The target is a DUF736 domain-containing protein from Hyphomicrobiales.

Target sequence: MAVIGEFKSNGNGIVGNVRTLTVGFKARLNPIDRVSRDAPDFRITAGNGVEVGAGWNQVSNDGEPYISVKLDDPSFNVPIIAALWPSQTDGDYALIWNRPKRDA

Starting minibinder sequence: SSERREYERERFRRAREAFRRKLAGMSEAEFERWLERKLAELRAKGYDDSDNEEVVEFFAPMYRARYREAKRAAQ

Predicted structure:
């Protein structure tokens, strides 16, 4: 797992930066109304307004809320699968990348 | 619409409050034991020691801060 971004809530959305070795951009999680059960709770846009992903509100097995995040764009080699976790400070979040498990 | 978004925000807030109450109900000894088990579970999901170290460095201080806040709020 790795921290690949820092975000802050500002009342209208959650705004921050995504940075990996090959990818770097400003991003905003924009709350949206769910149109179906599996529809995302957030539409994610880059700083230029381009849609780059989606987010889903989740609750961990420990009962703690977090946001599941998928970032994808034709310029990415692979989709970025991550989770937005609340940090020590209320209203602050860390974007944590999860390496897919291939081996037990 | 804005009603659906308000509902999800409230549900999310309620989940945070429920977790805070769970922590506040623990003694320091109970919390440290819970935290030790939690970190061990997170380490077991990592691929190597570097991944495990990053997980501990992020989550351990976050959970300790949440516990202290929960205890302070419960007085």
């Amino acid at each position: 797992m790795a921290v690949i971004g820092e975000f802050k809530s500002n009342g209208n959305g959650i705004v921050g930066n995504v940075r990996t070795l090959t990818v770097g951009f400003k991003a905003r999680l924009n709350p949206i109304d769910r149109v179906s059960r599996d529809a995302p709770d957030f539409r994610i846009t880059a700083g230029n307004g381009v849609e780059v992903g989606a987010g889903w509100n989740q609750v961990s097995n420990d009962g703690e809320p977090y946001i599941s995040v998928k970032l994808d764009d034709p310029s990415f080699n692979v989709p970025i699968i991550a989770a937005l976790w609340p940090s020590q400070t209320d209203g602050d979040y860390a974007l944590i990348w999860n390496r897919p498990k291939r081996d037990a | 619409s804005s009603e659906r978004r308000e509902y999800e925000r409230e549900r999310f807030r309620r989940a945070r409050e429920a977790f805070r109450r769970k922590l506040a109900g623990m003694s320091e000894a109970e919390f440290e034991r819970w935290l030790e088990r939690k970190l061990a579970e997170l380490r077991a999901k990592g691929y190597d020691d570097s991944d495990n170290e990053e997980v501990v460095e992020f989550f351990a201080p976050m959970y300790r801060a949440r516990y202290r806040e929960a205890k302070r709020a419960a007085q």

All structures were predicted, and every binding outcome was computed from their interfaces rather than measured.

The first design carried Pro61Gly and came out ahead of the starting binder in the prediction. In the binder's third helix, both residues only grazed target Gln88. Nearby, however, binder Glu54, Val55 and Met62 gained packing against target Val3, Ile96 and Glu64, respectively, while binder Ala15 left target Pro65. Proline distorts helices, so its removal may have let this one settle against the target. This design became the baseline.

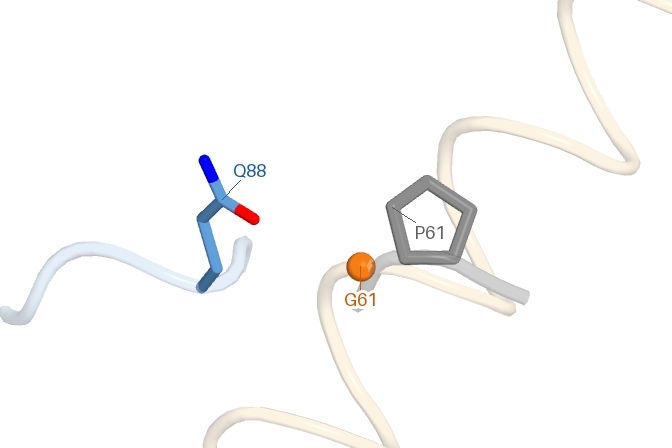
Pro61Gly beside target Gln88, with the old side chain in gray, the new one in orange and target residues in blue. Only one of the repeated predictions is pictured each time, with dashes for its possible hydrogen bonds; the discussion ignores those that don't recur across predictions.

Glu8Thr, Glu54Leu and Phe58Leu together reduced predicted binding. Binder Phe58, in the third helix, had rested against target Trp85, Ser87, Ala94 and Ile96, whereas the smaller leucine merely brushed target Val3. Binder position 54 lost its own packing on that valine, and threonine at position 8 gave up a salt bridge to target Arg34. Any of these losses could have mattered, and the baseline was kept.

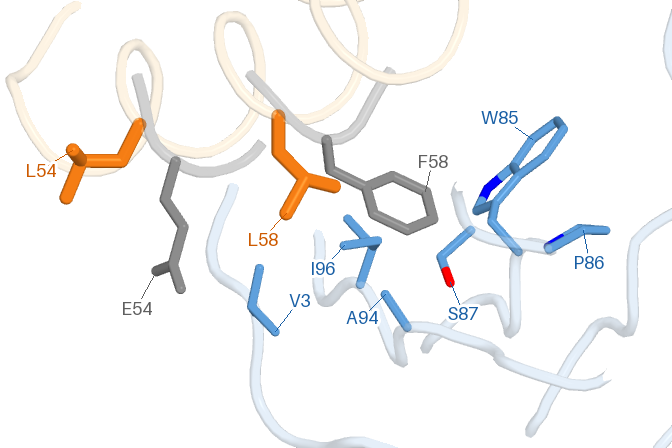
Phe58Leu and Glu54Leu with target Val3, Trp85, Ser87, Ala94 and Ile96.

With Glu8Leu, Leu42Val and Phe59Asn, the design fell far behind in the prediction and was discarded. No reliable binding arrangement emerged, so only the old contacts could be read. Binder Glu8 had paired with target Arg34, Leu42 had packed against target Met1, and Phe59 had covered target Trp85 and Ile96. A small polar asparagine seemed a poor match for that hydrophobic pair, although its effect was not isolated.

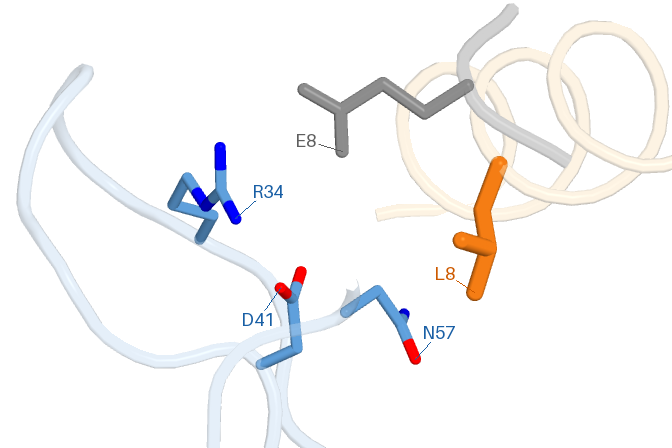
Glu8Leu laid onto the earlier design's pose, near target Arg34, Asp41 and Asn57.

The modelled interaction got weaker with Glu8Leu, Tyr63Leu and Arg66Lys, which were not retained. Binder Arg66 had formed a salt bridge with target Glu64 and a hydrogen bond to the backbone of target Ser87. Lysine kept the charge but held neither contact, perhaps because it lacks arginine's broad array of hydrogen-bond donors. Binder position 8 again lost its salt bridge, while position 63 made only glancing contact before and after.

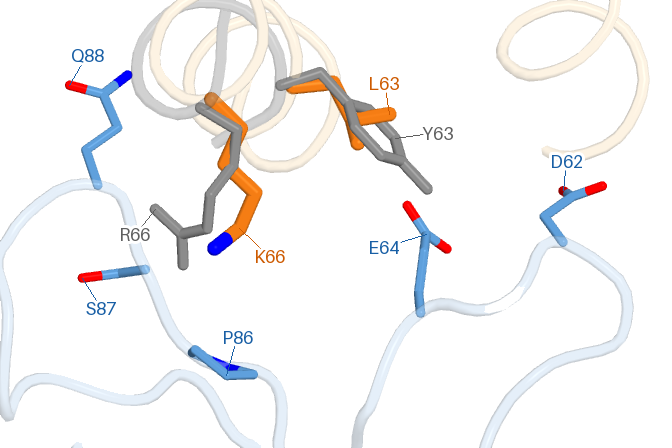
Arg66Lys and Tyr63Leu near target Asp62, Glu64, Pro86, Ser87 and Gln88.

Trp34His, Phe59Leu and Arg66Tyr were predicted to destabilize the complex severely, and the baseline stood. The binder could not be placed with confidence. Its Trp34, in the second helix, had only skimmed target Asp62, making the other mutations likelier causes. Leucine offered less surface than phenylalanine to target Trp85 and Ile96, and tyrosine could not supply a positive charge for target Glu64.

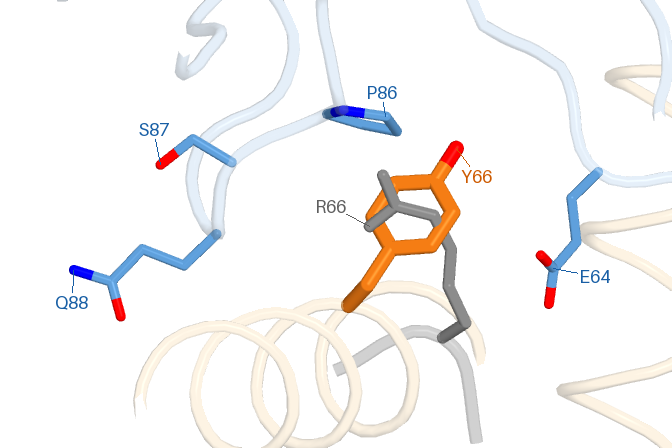
Arg66Tyr with target Glu64, Pro86, Ser87 and Gln88.

A design combining Ala15Gly, Phe58Leu and Glu69Asp was inferior by the score and was dropped. Leucine at binder position 58 reached target Val3, Ala94 and Ile96 only lightly, again failing to reproduce the ring's packing. Glycine removed the methyl group that binder Ala15 had set against target Val59, and the shorter acid at position 69 lost a marginal contact with target Gln88.

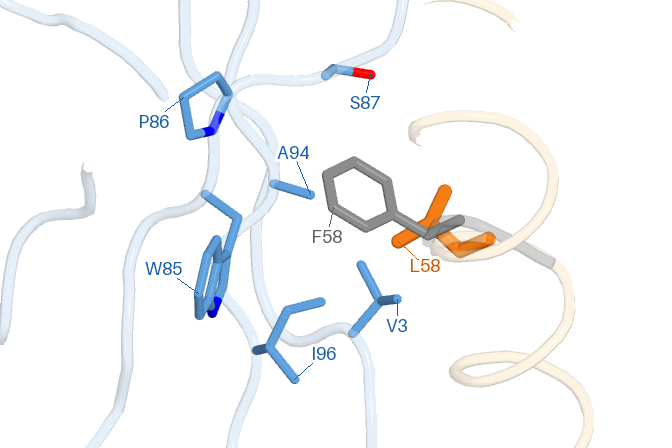
Phe58Leu among target Val3, Trp85, Ser87, Ala94 and Ile96.

Predicted binding was improved by Glu6Arg, Phe19Arg and Gly61Gln. In the binder's first helix, Phe19 had leaned on target Asp62; arginine instead packed against target Gly63 and formed a salt bridge with target Glu64, a natural fit for this acidic stretch. Binder Gln61 packed against target Gln88 and hydrogen-bonded to it, where glycine had scarcely reached. Position 6 made no lasting contact in either form. All three mutations entered the baseline.

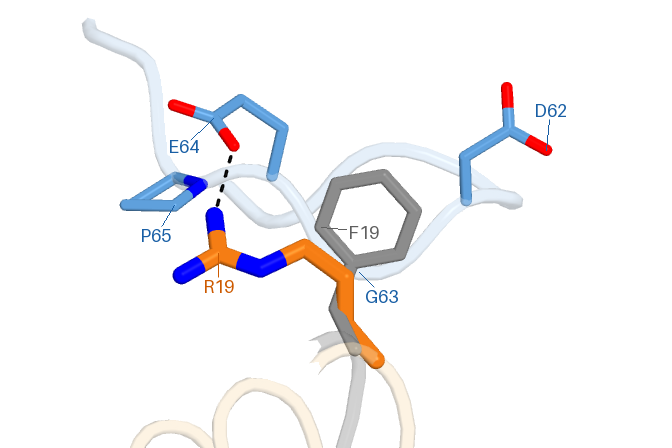
Phe19Arg beside target Asp62, Gly63, Glu64 and Pro65.

Arg11Met, Glu54Trp and Phe58Leu left the next design far behind in the prediction, and it was set aside. No trustworthy model of the complex resulted. Binder Arg11 had made little contact, but Glu54 had packed against target Val3 and Phe58 against the patch around target Ile96. Shrinking the ring at 58 while adding a bulky tryptophan one turn away may have spoiled the fit of the third helix.

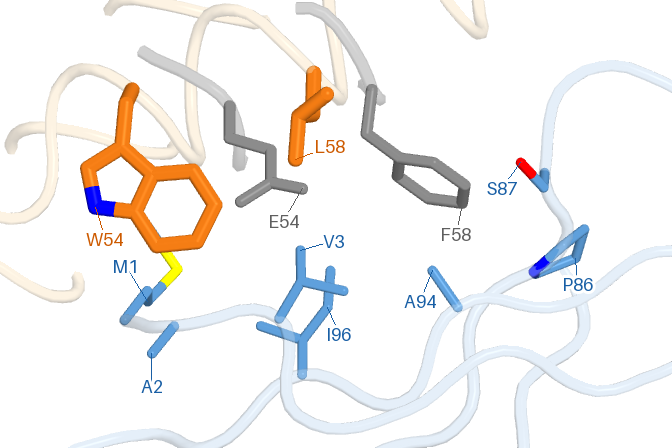
Phe58Leu and Glu54Trp near target Met1, Ala2, Val3, Ala94 and Ile96.

Glu8Asp, Phe12His and Val55Thr weakened the modelled interaction, leaving the baseline in place. The shorter aspartate at binder position 8 lost the salt bridge to target Arg34. Histidine preserved Phe12's packing on target Asn57 and Val59, while threonine at 55 stayed against target Met1 and Ile96 but lost Ala2. Both replacements put polar atoms beside hydrophobic side chains, which may have been costly even where contact persisted.

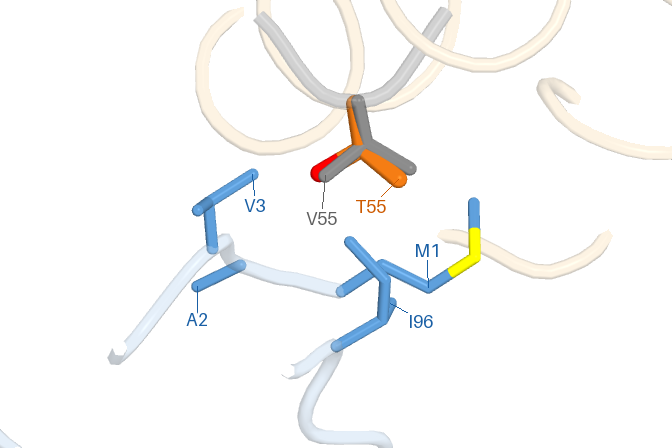
Val55Thr with target Met1, Ala2, Val3 and Ile96.

On its own, Arg19Lys reduced predicted binding, so arginine was retained. Lysine lost both the packing on target Gly63 and the salt bridge to target Glu64, and only brushed the target's Asp62 and Glu64. Because nothing else was mutated, this comparison showed that positive charge alone was insufficient in the model. Arginine's longer reach and flat guanidinium group probably suited the site better.

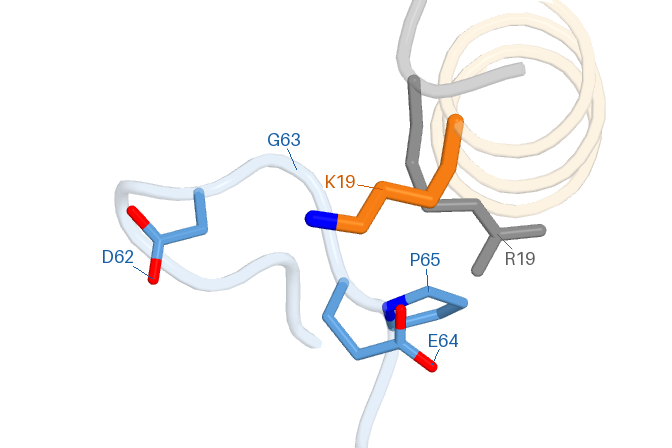
Arg19Lys beside target Asp62, Gly63, Glu64 and Pro65.

The combination of Lys38Asn, Asp48Ala and Phe59Asn was greatly inferior by the score and went no further. Its binding position was too uncertain to interpret. Binder Asp48, in a loop, had no persistent target contact to lose. The other mutations removed the charge that binder Lys38 had paired with target Asp62 and the ring that had covered target Trp85 and Ile96.

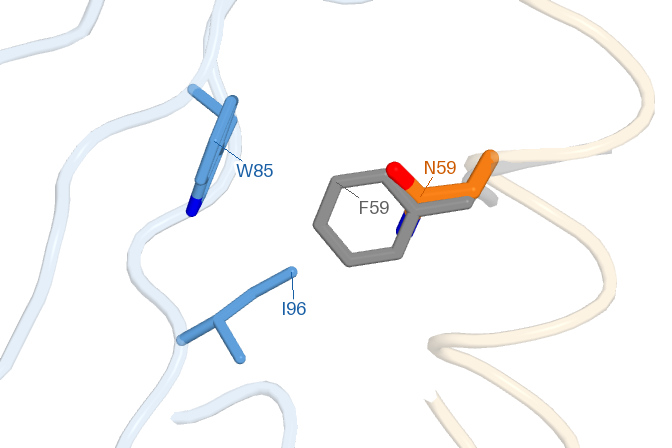
Phe59Asn laid onto the earlier design's pose, with target Trp85 and Ile96.

Glu3Ala, Phe12Ile and Asp51Gly were predicted to stabilize the complex and were carried forward. At binder position 12, packing shifted from target Asn57 and Val59 to target Pro65, whose nonpolar ring is a reasonable partner for isoleucine. Binder Gly51 came lightly against target Met1 and Ala2, where aspartate had made no steady contact, and position 3 stayed clear of the target. Binder Arg19 lost its packing on target Gly63, so these modest shifts did not clearly explain the gain.

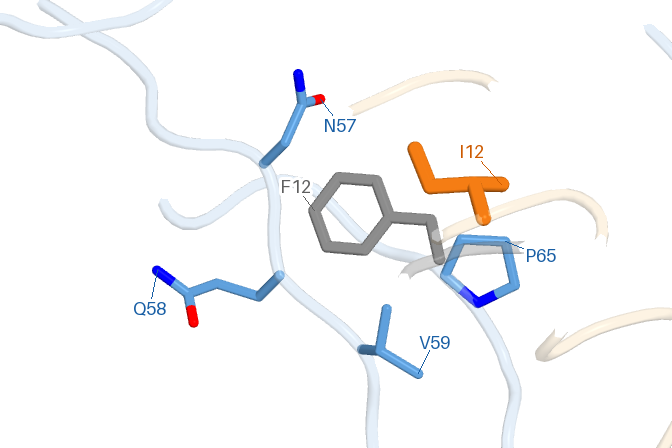
Phe12Ile with target Asn57, Gln58, Val59 and Pro65.

Arg5Ser, Ile12Val and Arg19Met came out behind in the prediction and were not adopted. Binder Ser5 packed on target Asp33 and hydrogen-bonded to the backbone of target Arg34, and Val12 still met target Pro65. Uncharged methionine at binder position 19, however, could not keep the salt bridge to target Glu64. That loss plausibly outweighed the new contacts, in keeping with the lysine result.

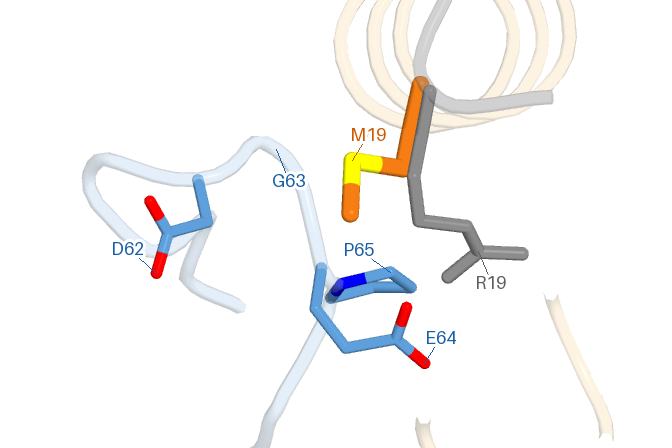
Arg19Met near target Asp62, Gly63, Glu64 and Pro65.

The modelled interaction got stronger with Ile12Leu, Arg20Asn and Asn52Ile, giving a new baseline. The mutated residues offered little explanation. Binder Leu12 traded packing on target Pro65 for light touches there and along target Asn57 to Val59, Ile52 gave up a hydrogen bond to the backbone of target Met1, and position 20 had no steady partner. The benefit may have been indirect: binder Asp49 gained a salt bridge to target Arg99, and binder Arg19 and Trp34 packed against target Gly63 and Asp62, respectively.

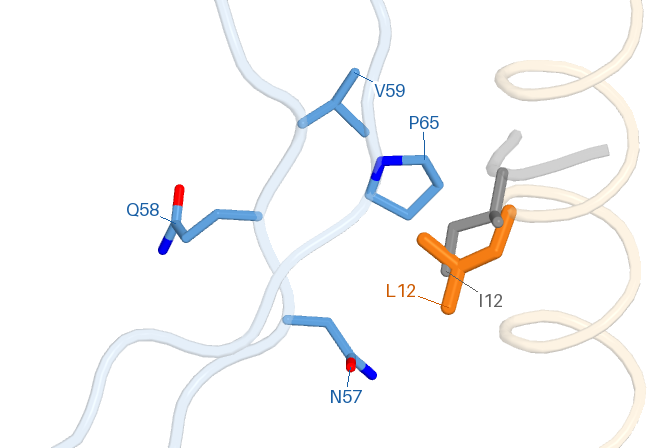
Ile12Leu with target Asn57, Gln58, Val59 and Pro65.

After Arg5Gly, Arg16Lys and Gln61Gly, predicted binding was essentially unchanged, and the baseline was kept. Lysine at binder position 16 packed on target Pro65 as arginine had, presumably through its similar hydrocarbon stem. The glycines lost Arg5's packing on target Pro31 and Gln61's hydrogen bond to target Gln88. Those contacts therefore appeared dispensable, at least in this combination.

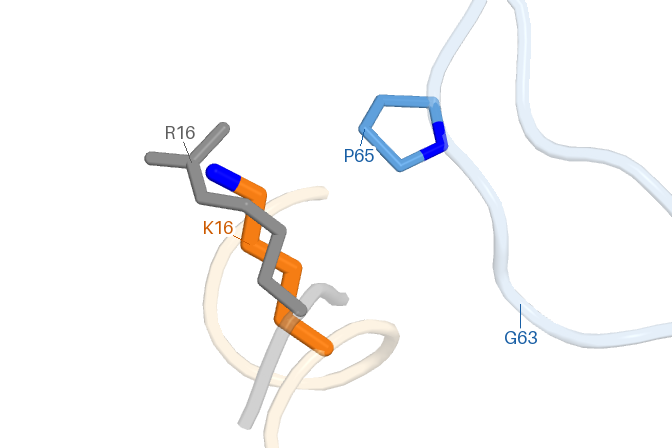
Arg16Lys beside target Gly63 and Pro65.

Arg4Gln, Leu12Met and Ala15Leu made a design that was inferior by the score, and none was kept. Binder Gln4 packed on target Asp33, ending a like-charge encounter with target Arg34. Binder Met12 packed against target Asn57 and Pro65, and Leu15 against target Val59, as alanine had. These contacts looked harmless, but binder Arg16 lost its packing on target Pro65, possibly because larger neighbors shifted the first helix.

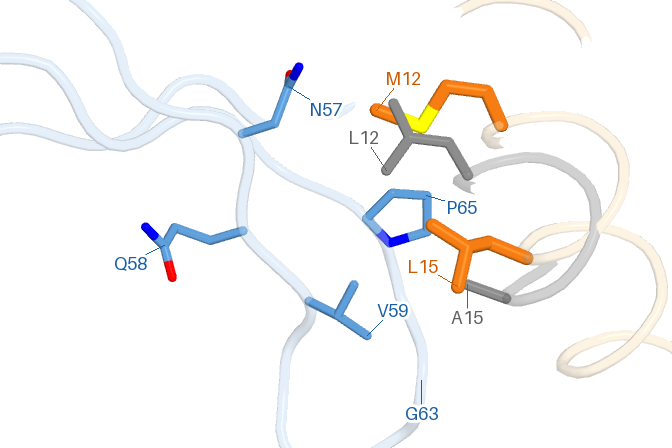
Leu12Met and Ala15Leu with target Asn57, Gln58, Val59, Gly63 and Pro65.

Predicted binding was sharply reduced by Arg11Phe, Phe59Arg and Arg66Lys, so the baseline remained. Binder Phe11 gained packing on target Val59, but arginine at 59 kept only target Trp85, losing Ile96 and bringing a charge to a hydrophobic surface. Lysine at binder position 66 lost the salt bridge to target Glu64 and the hydrogen bonds to the backbone of target Pro86 and Ser87.

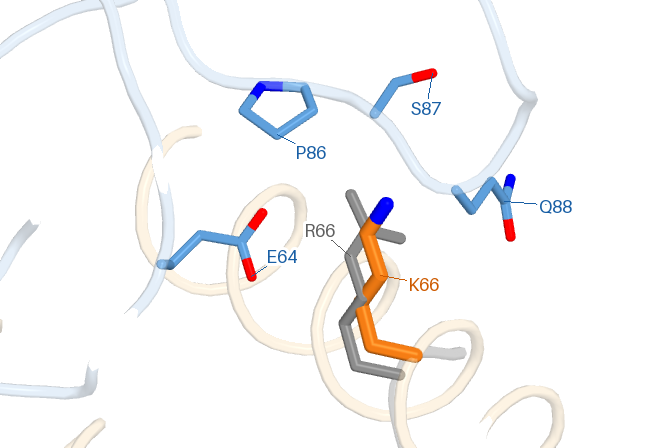
Arg66Lys near target Glu64, Pro86, Ser87 and Gln88.

Arg5Glu, Leu12Ile and Met62Arg were predicted to destabilize the complex greatly and were rejected. Binder Met62 had packed on target Glu64; arginine added a salt bridge to it, packing on target Trp85 and a hydrogen bond to the backbone of target Pro86. Yet binder Glu5 sat near the like charge of target Asp33, Ile12 barely reached target Val59, and binder Arg16, Arg19 and Trp34 all lost packing. Local gains may have come at the expense of the wider fit.

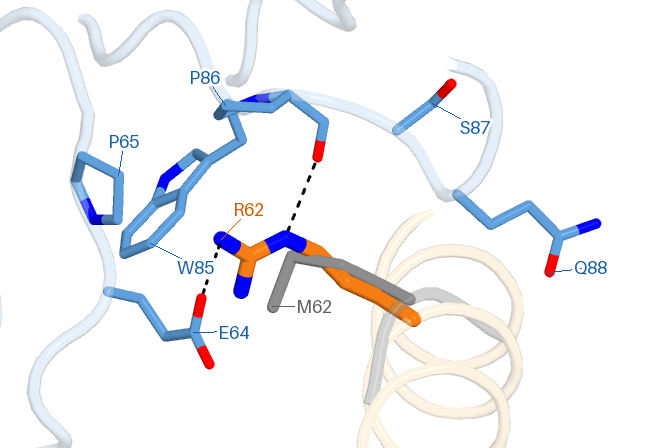
Met62Arg among target Glu64, Pro65, Trp85, Pro86 and Ser87.

With Arg5Lys, Asp49Tyr and Gly51Lys, the modelled interaction got weaker, and the baseline was retained. In the binder loop before the third helix, Asp49 had packed against target Met1, hydrogen-bonded to its backbone and formed a salt bridge with target Arg99. Tyrosine kept none of this, which was probably the main cost. Binder Lys5 also lost the packing on target Pro31, while Lys51 gained some on target Ala2.

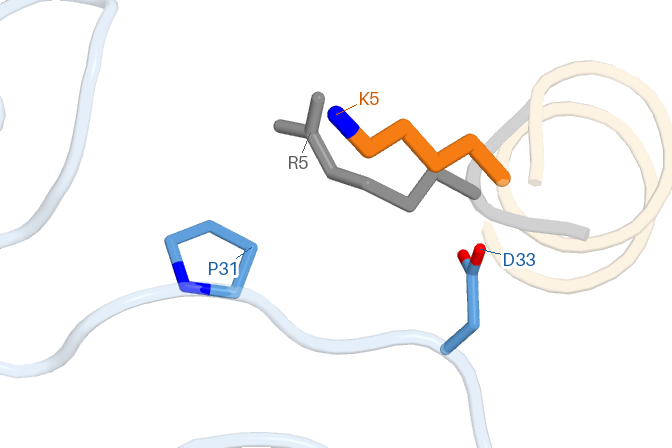
Arg5Lys near target Pro31 and Asp33.

The best design overall was the baseline established by Ile12Leu, Arg20Asn and Asn52Ile. It was far superior to the start by the score and had a confidently predicted interface. Its net mutations were Glu3Ala, Glu6Arg, Phe12Leu, Phe19Arg, Arg20Asn, Asp51Gly, Asn52Ile and Pro61Gln.

Final sequence: SSARRRYERERLRRAREARNRKLAGMSEAEFERWLERKLAELRAKGYDDSGIEEVVEFFAQMYRARYREAKRAAQ

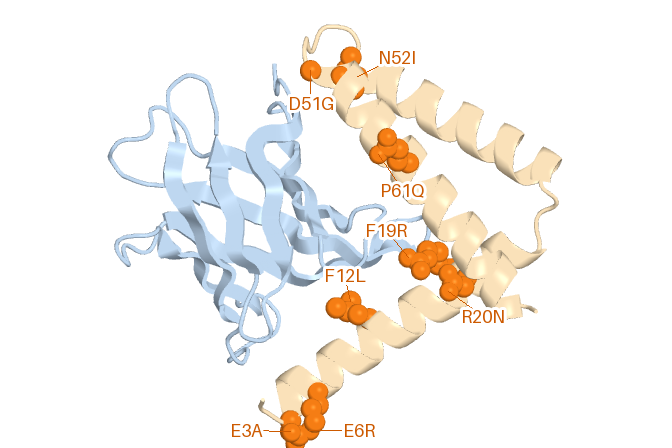
The whole final complex, with the target in pale blue, the binder in pale orange and side chains that differ from the start as orange spheres.

Against this target, the predictions favored a hydrophobic face on the binder's third helix, with Val55, Phe58 and Phe59 covering the surface formed by target Met1, Ala2, Trp85, Ala94 and Ile96. Every design that replaced either phenylalanine fell behind, though always with other mutations present. The target's acidic Asp62 and Glu64 were best met by binder Lys38, Arg19 and Arg66, with the clearest evidence for arginine at 19. Binder Asp49 complemented target Arg99, and designs that kept Glu8 and a small alanine at 15 fared better.

The predictions also argued against proline at binder position 61, smaller or polar replacements for the two phenylalanines, and lysine as a stand-in for the arginines facing target Glu64. They favored keeping the hydrophobic packing and its neighboring salt bridges intact together over adding contacts at any one position.